Designing an antibody Fv against a YCII-related domain-containing protein

This site on a YCII-related domain-containing protein from the Terrabacteria group posed a mixed chemical problem. A helix and a neighbouring strand offered nonpolar patches and backbone hydrogen-bonding groups, but charged side chains lay among them, and burying a charge without a partner is costly. Every structure and binding effect described here, however plausible, was computed rather than measured.

The target sequence: MRYMLTFYAIEDEWMALPQSEREAGVADIGKWFAEHAGSGRIVEGHRLARGTKTVRLGRVRKKDLPMVSDGPFIEAKESVGSYAVVDVKDEDEAIAIAKRWPGGGAVEVRPVAD

The starting Fv: VH: DVQLQESGPSLVKPSQTLSLTCSVTGDISDDYASSWIRKFPGNRLEYMGYVNYSGRTYYNPSLKSRISITRDTSKNQYYLDLNSVTTEDTATYYCANGILEYWGQGTLVTVSA VL: DIVLTQSPATLSVTPGNSVSLSCRASQSGGLFLHWYQQKSHESPRLLIKFVSQSASGIPSRFSGSGSGTDFTLSINSVETEDFGMYFCQQRNGDLFTFGGGTKLEIK

Modelled complex:
């Protein structure tokens, strides 16, 4: 079964770390990807660049004009920093590998609709 | 500390099925994934497909109608079947682990009448 | 289709000098870019995984860099044992693609 893991982080907290601790954190994230790619669990994954824009489309099935704004749709310090699509046995396994994410913040675990 | 060994025929006739076995020994975890790769004359590498730790498979679209990758985890063996071969399938065939870190020695398979 | 273009096709170098090998992808595969060495009559050997991480037992003279679609394998102070073929490999979703290779040969 496939799950999308969305990795939320607070960029300011990362940038406040000493450079050596940021480098260690990036290395730990790399190890996480290497482990789960090695078993064939990871199908896809990317680190996302800075600069989120939100396009508001308005009401469903209405002809509202789109609006573009800076920043994420949800008002929070957290933003998506990375994502992965994983192919695992069940939701419990998806959660288990997400718990081992070393990047801090939060991980949303969401099943991929067929 | 993982060792892979390909085995199977070195000569296959056109239109037949090419069947190879990858035997894996050493320190193998339950989380093993196995890949098949081939090298054509002229040094071009082609990824063929893999079977993951849970038994799910992924195939190169160019081979999708002809390829099957299966496994027997009780024997630590992984199998490649390639149907309806032609002389263009002549290559050295390798098995490897999921991130292609450990490779077998390779086996040359010639497709000839 | 995903294409990995490696350049140059052949690179002649005197041992002791440093070289850089290029791999350009037609589409980004994120972190899934790896480098392999294949010497004559040997199986491929993983050198660099995930763009820049050294594989186990690989000498420090090998390093990888790049992002997006442009990637580089660097070999500092080439040794005679380094001559052979070098391949980049990308995963993009379920698709695994090898580059055409760069031959590193003695000048």
């Amino acid at each position: 079964m496939r799950y999308m893991l969305t990795f939320y982080a607070i960029e300011d907290e990362w940038m406040a770390l000493p450079q050596s601790e940021r480098e260690a954190g990036v290395a730990d994230i790399g190890k996480w990807f290497a482990e789960h790619a090695g078993s064939g669990r990871i199908v896809e994954g990317h680190r996302l660049a800075r600069g989120t824009k939100t396009v508001r489309l308005g009401r469903v099935r209405k002809k509202d004009l789109p609006m573009v704004s800076d920043g994420p749709f949800i008002e929070a310090k957290e933003s998506v920093g990375s994502y992965a699509v994983v192919d695992v046995k069940d939701e419990d396994e998806a959660i288990a590998i997400a718990k081992r994410w070393p990047g801090g913040g939060a991980v949303e675990v969401r099943p991929v609709a067929d | 500390d993982v060792q892979l060994q390909e085995s199977g025929p070195s000569l296959v006739k056109p239109s037949q099925t090419l069947s190879l076995t990858c035997s894996v020994t050493g320190d193998i975890s339950d989380d093993y994934a196995s890949s098949w790769i081939r090298k054509f004359p002229g040094n071009r590498l082609e990824y063929m497909g893999y079977v993951n730790y849970s038994g799910r498979t992924y195939y190169n679209p160019s081979l999708k109608s002809r390829i099957s990758i299966t496994r027997d985890t009780s024997k630590n063996q992984y199998y490649l079947d390639l149907n309806s071969v032609t002389t263009e399938d002549t290559a050295t065939y390798y098995c490897a682990n999921g991130i292609l870190e450990y490779w077998g020695q390779g086996t040359l398979v010639t497709v000839s009448a | 289709d995903i294409v990995l273009t490696q350049s140059p096709a052949t690179l002649s170098v005197t041992p002791g000098n440093s070289v850089s090998l290029s791999c350009r992808a037609s589409q980004s595969g994120g972190l899934f870019l790896h480098w392999y060495q294949q010497k004559s009559h040997e199986s491929p050997r993983l050198l660099i995984k995930f763009v820049s991480q050294s594989a186990s037992g690989i000498p420090s003279r090998f390093s990888g860099s790049g992002s997006g679609t442009d990637f580089t394998l660097s070999i500092n102070s080439v040794e005679t044992e380094d001559f052979g073929m070098y391949f980049c490999q990308q995963r993009n979703g379920d698709l695994f693609t090898f580059g055409g290779g760069t031959k590193l040969e003695i000048k």

Numbering ran sequentially along each chain rather than following an antibody scheme. Initially, the heavy-chain CDRs reached the target's A37, S39 to R41, D87, K89 and E93, while the light-chain CDRs covered F33, A34 and the stretch from I42 to H46. Both chains touched R2.

Trial 1 made two light-chain mutations, G to T at position 30 and F to Q at position 50. The glycine's backbone had hydrogen-bonded to target H46, and the phenylalanine had rested against A34. The predicted outcome for target engagement was essentially no change, so the start remained the working design. The threonine only grazed H46, but light-chain G29 took over the bond and the glutamine bonded to the backbone of target G30, perhaps balancing the losses.

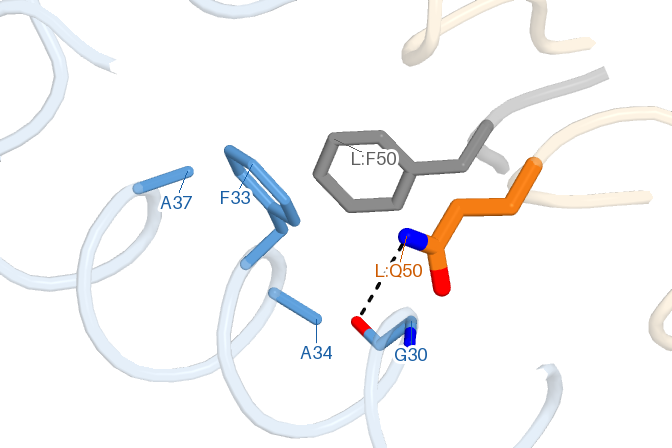
Light-chain F to Q at position 50 near target G30, F33, A34 and A37, with the old side chain gray, the new one orange and target residues blue. Each close-up shows one of several predicted models, with close polar atoms joined by dashes; the description keeps to bonds found in a majority of the models.

Trial 2 changed heavy-chain Y to L at position 32, which had no steady target contact. Interaction was predicted to be favoured, and this became the working design. The leucine merely brushed target G38 and S39, but heavy-chain A33 gained a backbone-to-backbone hydrogen bond with G38. The smaller side chain probably helped CDR-H1 settle against the helix end.

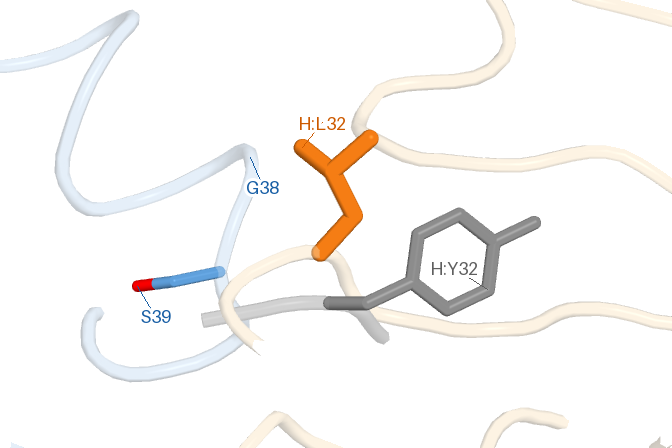
Heavy-chain Y to L at position 32 beside target G38 and S39.

Trial 3 combined heavy-chain D to S at position 31 and Y to N at position 58 with light-chain R to H at position 91. The aspartate had formed a salt bridge with target R41, the tyrosine had bonded to D87 and touched V43, and the arginine had bonded to the backbone of I42 and V43. The modelled binder was far less potent and was discarded. It could not be placed reliably, though disturbing several polar anchors together was a plausible cause.

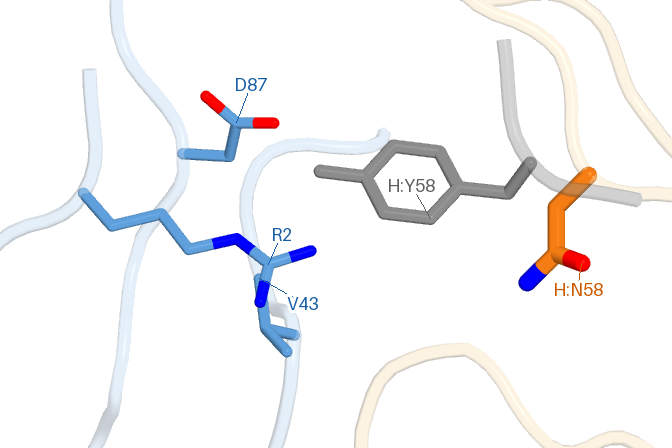
Heavy-chain Y to N at position 58 with target R2, V43 and D87.

Trial 4 changed light-chain L to I at position 31 and F to L at position 32. The leucine had touched target F33 and R47, and the phenylalanine I42, E44 and G45. What followed was a predicted enhancement, and both mutations were kept. The isoleucine packed against F33 and G45, and the new leucine against I42, V43 and E44. Light-chain I31 and G93 gained backbone hydrogen bonds with G45 and V43, respectively. A closer fit along the strand apparently outweighed light-chain R91 losing its I42 bond and approaching the like-charged R2.

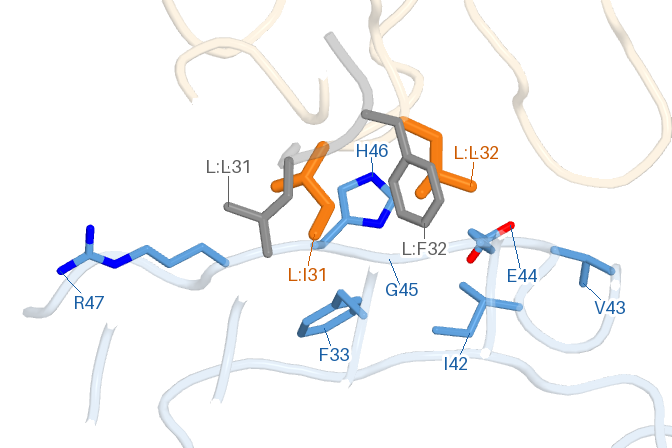
Light-chain L to I at position 31 and F to L at position 32 against target F33 and I42 to R47.

Trial 5 paired heavy-chain Y to S at position 53 with light-chain R to F at position 91. The tyrosine had lain against target S39, R41, K89 and E93, hydrogen-bonding to all but R41, while the arginine had touched V43 near R2. The computed outcome was a large loss, and the pair was dropped. The phenylalanine still met V43, but the serine held only S39, suggesting that the tyrosine's broad ring and long reach were missed.

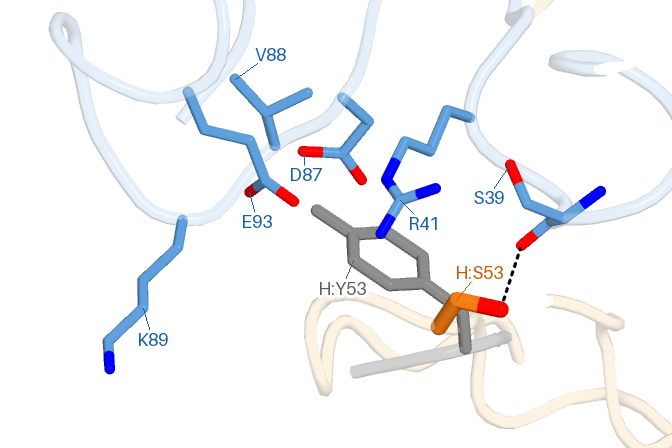
Heavy-chain Y to S at position 53 among target S39, R41, K89 and E93.

Trial 6 introduced heavy-chain R to K at position 56, with light-chain Q to L at position 53 and D to Y at position 94. The arginine and aspartate had formed salt bridges with target D87 and R2, respectively, and the glutamine had grazed target G30. Modelled interaction was favoured, and all three were carried forward. The lysine and leucine made only faint contact, whereas the tyrosine packed against V43 and hydrogen-bonded to D87. A ring with a hydroxyl likely suited this mixed patch, although its contribution was not isolated.

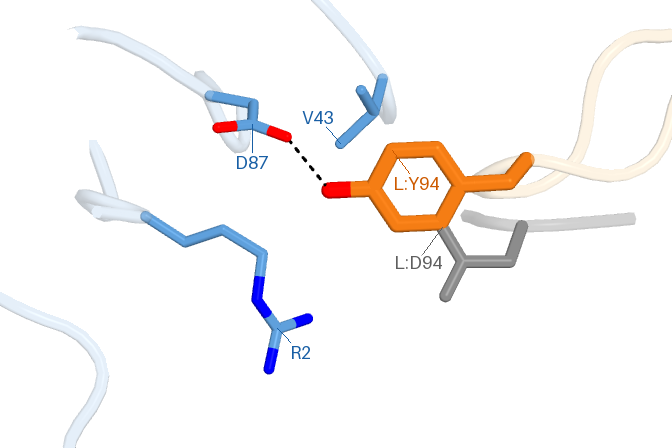
Light-chain D to Y at position 94 near target R2, V43 and D87.

Trial 7 changed heavy-chain Y to F at position 58, which had bonded to target D87, and light-chain G to Y at position 30, which had skimmed G45 and H46. The pair made the binder far less potent in prediction and was rejected. No dependable pose emerged, so the missing hydroxyl and the added bulk both remained suspects.

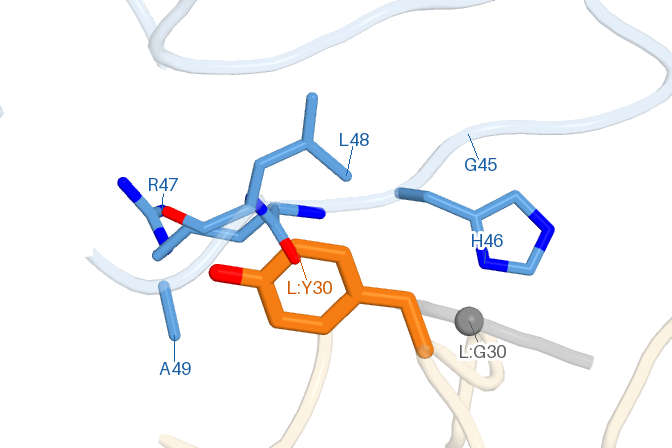
Light-chain G to Y at position 30, laid onto the earlier design's pose, beside target G45 to A49.

Trial 8 made light-chain S to Y at position 28, which lacked steady contact, and L to W at position 32, which had covered target I42, V43 and E44. Severe impairment was predicted, and neither was kept. The tyrosine found no partner. The tryptophan reached F33 and A37 and bonded to the G45 backbone, but light-chain I31 lost its hold on G45, so the large ring may have displaced its neighbour.

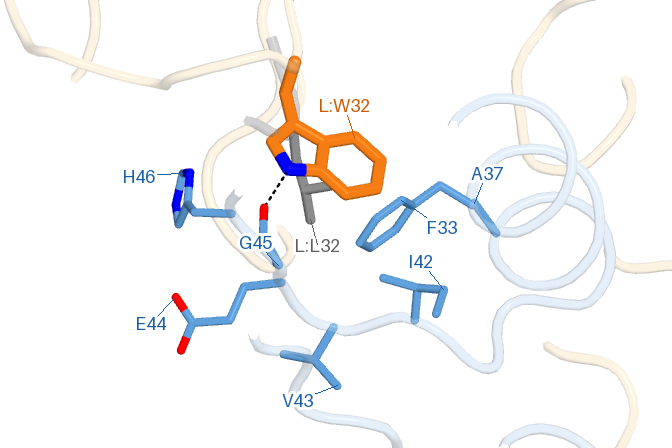
Light-chain L to W at position 32 with target F33, A37 and I42 to H46.

Trial 9 combined heavy-chain S to A at position 54 with light-chain L to F at position 33 and N to S at position 92. The serine had barely reached target K89, the asparagine had barely reached V43, and the leucine had no steady contact. The predicted outcome was an improvement, giving a new working design. The alanine packed against K89, the phenylalanine stayed off the target, and both the new serine and the light-chain G93 backbone bonded to E44. Supplying that carboxylate with donors probably helped.

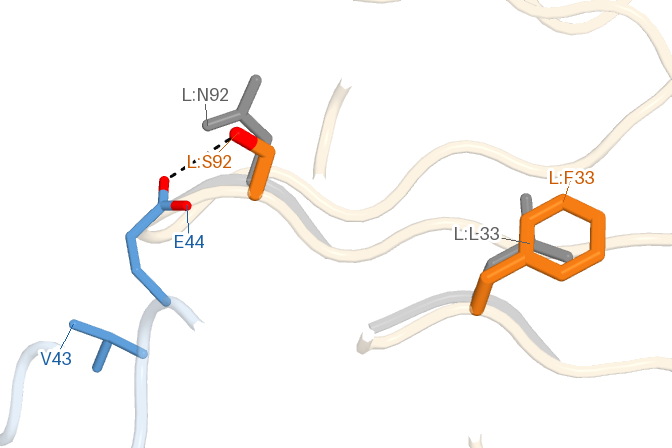
Light-chain N to S at position 92 and L to F at position 33, with target V43 and E44.

Trial 10 changed heavy-chain Y to K at position 53, with light-chain L to V at position 32 and L to T at position 53. The tyrosine had spanned target S39, R41, K89 and E93, while the leucines had covered I42 to E44 and grazed G30, respectively. Interaction was computed to be strongly disfavoured, and the variant was abandoned. Its placement was uncertain, but lysine near R41 and K89 could have brought repulsion.

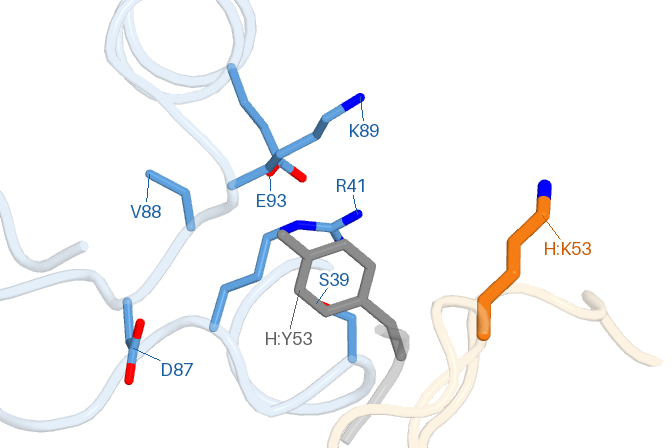
Heavy-chain Y to K at position 53 with target S39, R41, K89 and E93.

Trial 11 made light-chain S to T at position 28, L to I at position 32 and S to V at position 92. Position 28 had no steady contact, the leucine had covered target I42 to E44, and S92 had bonded to E44. Predicted potency fell sharply, so the working design stood. The threonine and valine made no steady contact, the isoleucine retained only E44, and both hydrogen bonds to E44 vanished. Side-chain shape and the lost hydroxyl may each have mattered.

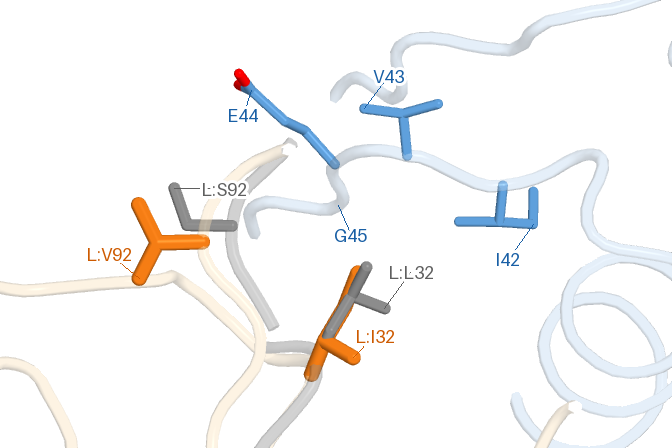
Light-chain L to I at position 32 and S to V at position 92 along target I42 to G45.

Trial 12 joined heavy-chain Y to L at position 58 with light-chain R to Y at position 91 and Y to T at position 94. Both original tyrosines had bonded to target D87, and both light-chain residues had touched V43. Marked impairment followed in the model, and the set was discarded. The new tyrosine kept V43, but the leucine and threonine lost contact, and light-chain S92 released E44. Depriving these carboxylates of their hydroxyl partners was a likely cost.

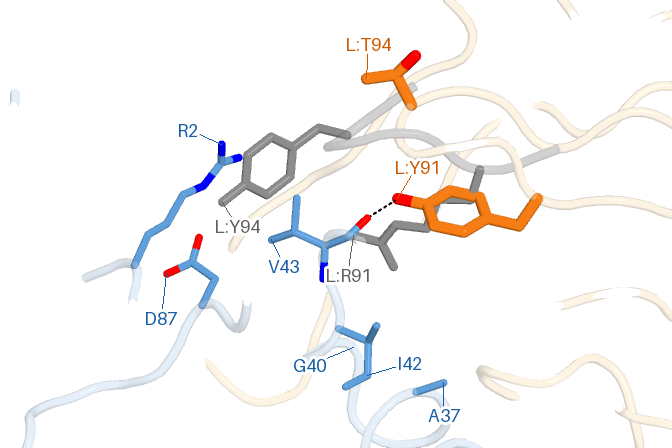
Light-chain R to Y at position 91 and Y to T at position 94 near target R2, I42, V43 and D87.

Trial 13 changed heavy-chain D to A at position 31 and Y to E at position 58, with light-chain G to L at position 30. These residues had, respectively, paired with target R41, bonded to D87 and skimmed G45 and H46. The predicted outcome was a heavy loss, and none was retained. The leucine still only skimmed the target, the alanine and glutamate made no steady contact, and bonds to G38 and E44 disappeared. Beyond the missing salt bridge, glutamate may have been repelled by D87.

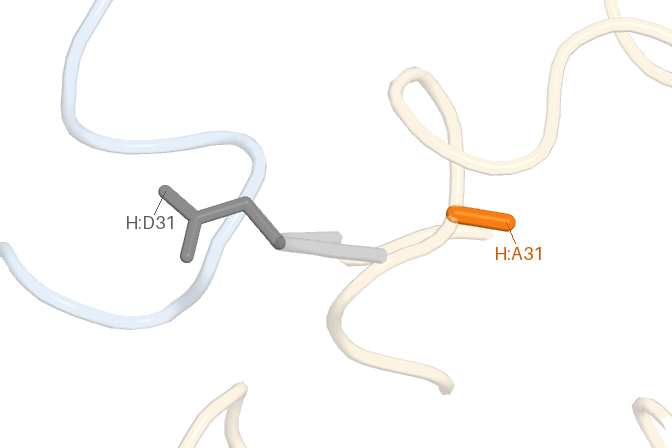
Heavy-chain D to A at position 31, with the old binder laid onto the new pose and no target residue close enough to draw.

Trial 14 changed heavy-chain K to S at position 56, which by then formed a salt bridge with target D87. Modelled interaction was essentially unaffected, and the lysine stayed. The serine made no steady contact, so the bridge seemed dispensable, perhaps because two tyrosines already served D87.

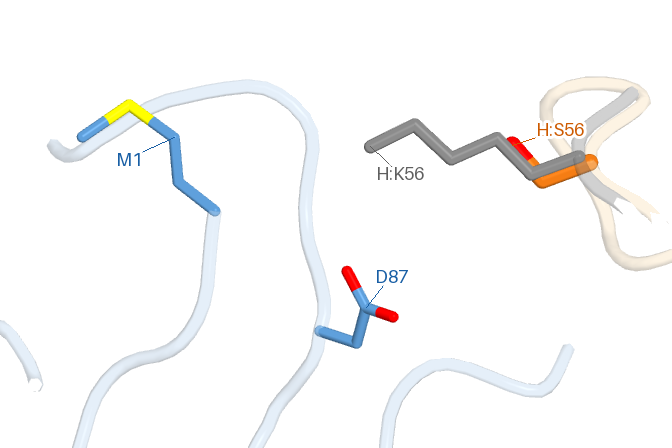
Heavy-chain K to S at position 56 near target M1 and D87.

Trial 15 combined heavy-chain Y to K at position 53 with light-chain G to E at position 30 and L to N at position 53. The tyrosine had spanned target S39, R41, K89 and E93, the glycine had skimmed G45 and H46, and the leucine had grazed target G30. The binder was predicted to be far less potent and was rejected. Without a trustworthy pose the cause stayed open, although losing this tyrosine had accompanied large losses before.

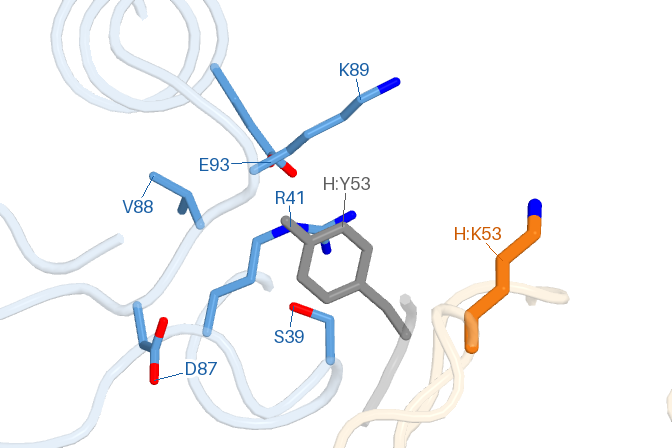
Heavy-chain Y to K at position 53 beside target S39, R41, K89 and E93.

The best design overall came from trial 9 and carried the mutations of trials 2, 4, 6 and 9. It was predicted to bind far better than the start, with a confidently modelled interface.

Its sequences: VH: DVQLQESGPSLVKPSQTLSLTCSVTGDISDDLASSWIRKFPGNRLEYMGYVNYAGKTYYNPSLKSRISITRDTSKNQYYLDLNSVTTEDTATYYCANGILEYWGQGTLVTVSA VL: DIVLTQSPATLSVTPGNSVSLSCRASQSGGILFHWYQQKSHESPRLLIKFVSLSASGIPSRFSGSGSGTDFTLSINSVETEDFGMYFCQQRSGYLFTFGGGTKLEIK

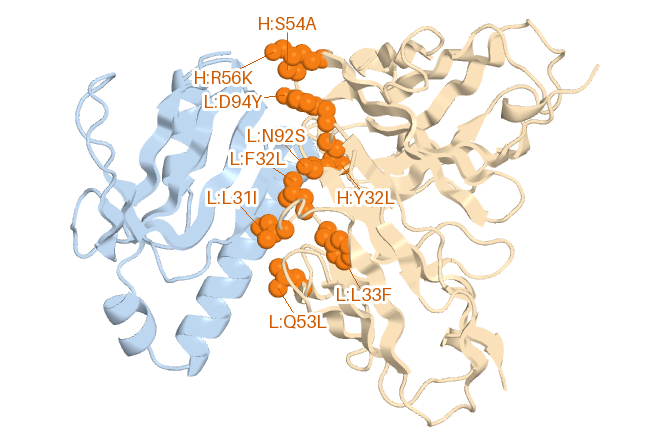
The whole final complex, with the target pale blue, the binder pale orange and side chains that differ from the start as orange spheres.

For this target, the predictions favoured tyrosine at heavy-chain position 53 to span S39, R41, K89 and E93, and tyrosines at heavy-chain 58 and light-chain 94 to donate hydrogen bonds to D87. They favoured leucine over tyrosine at heavy-chain 32, and their best design kept aspartate at heavy-chain 31 opposite R41. Along the target's strand, they preferred light-chain I31 and L32 for nonpolar packing, R91 against V43, and S92 with the G93 backbone for hydrogen bonding. Positive charge at heavy-chain 56 appeared optional.

The changes to avoid were replacing those tyrosines or light-chain R91, putting tryptophan or a beta-branched residue at light-chain 32, and putting tyrosine, leucine or glutamate at light-chain 30. Each was tested only alongside other mutations, so these warnings remained inferences from combined predictions.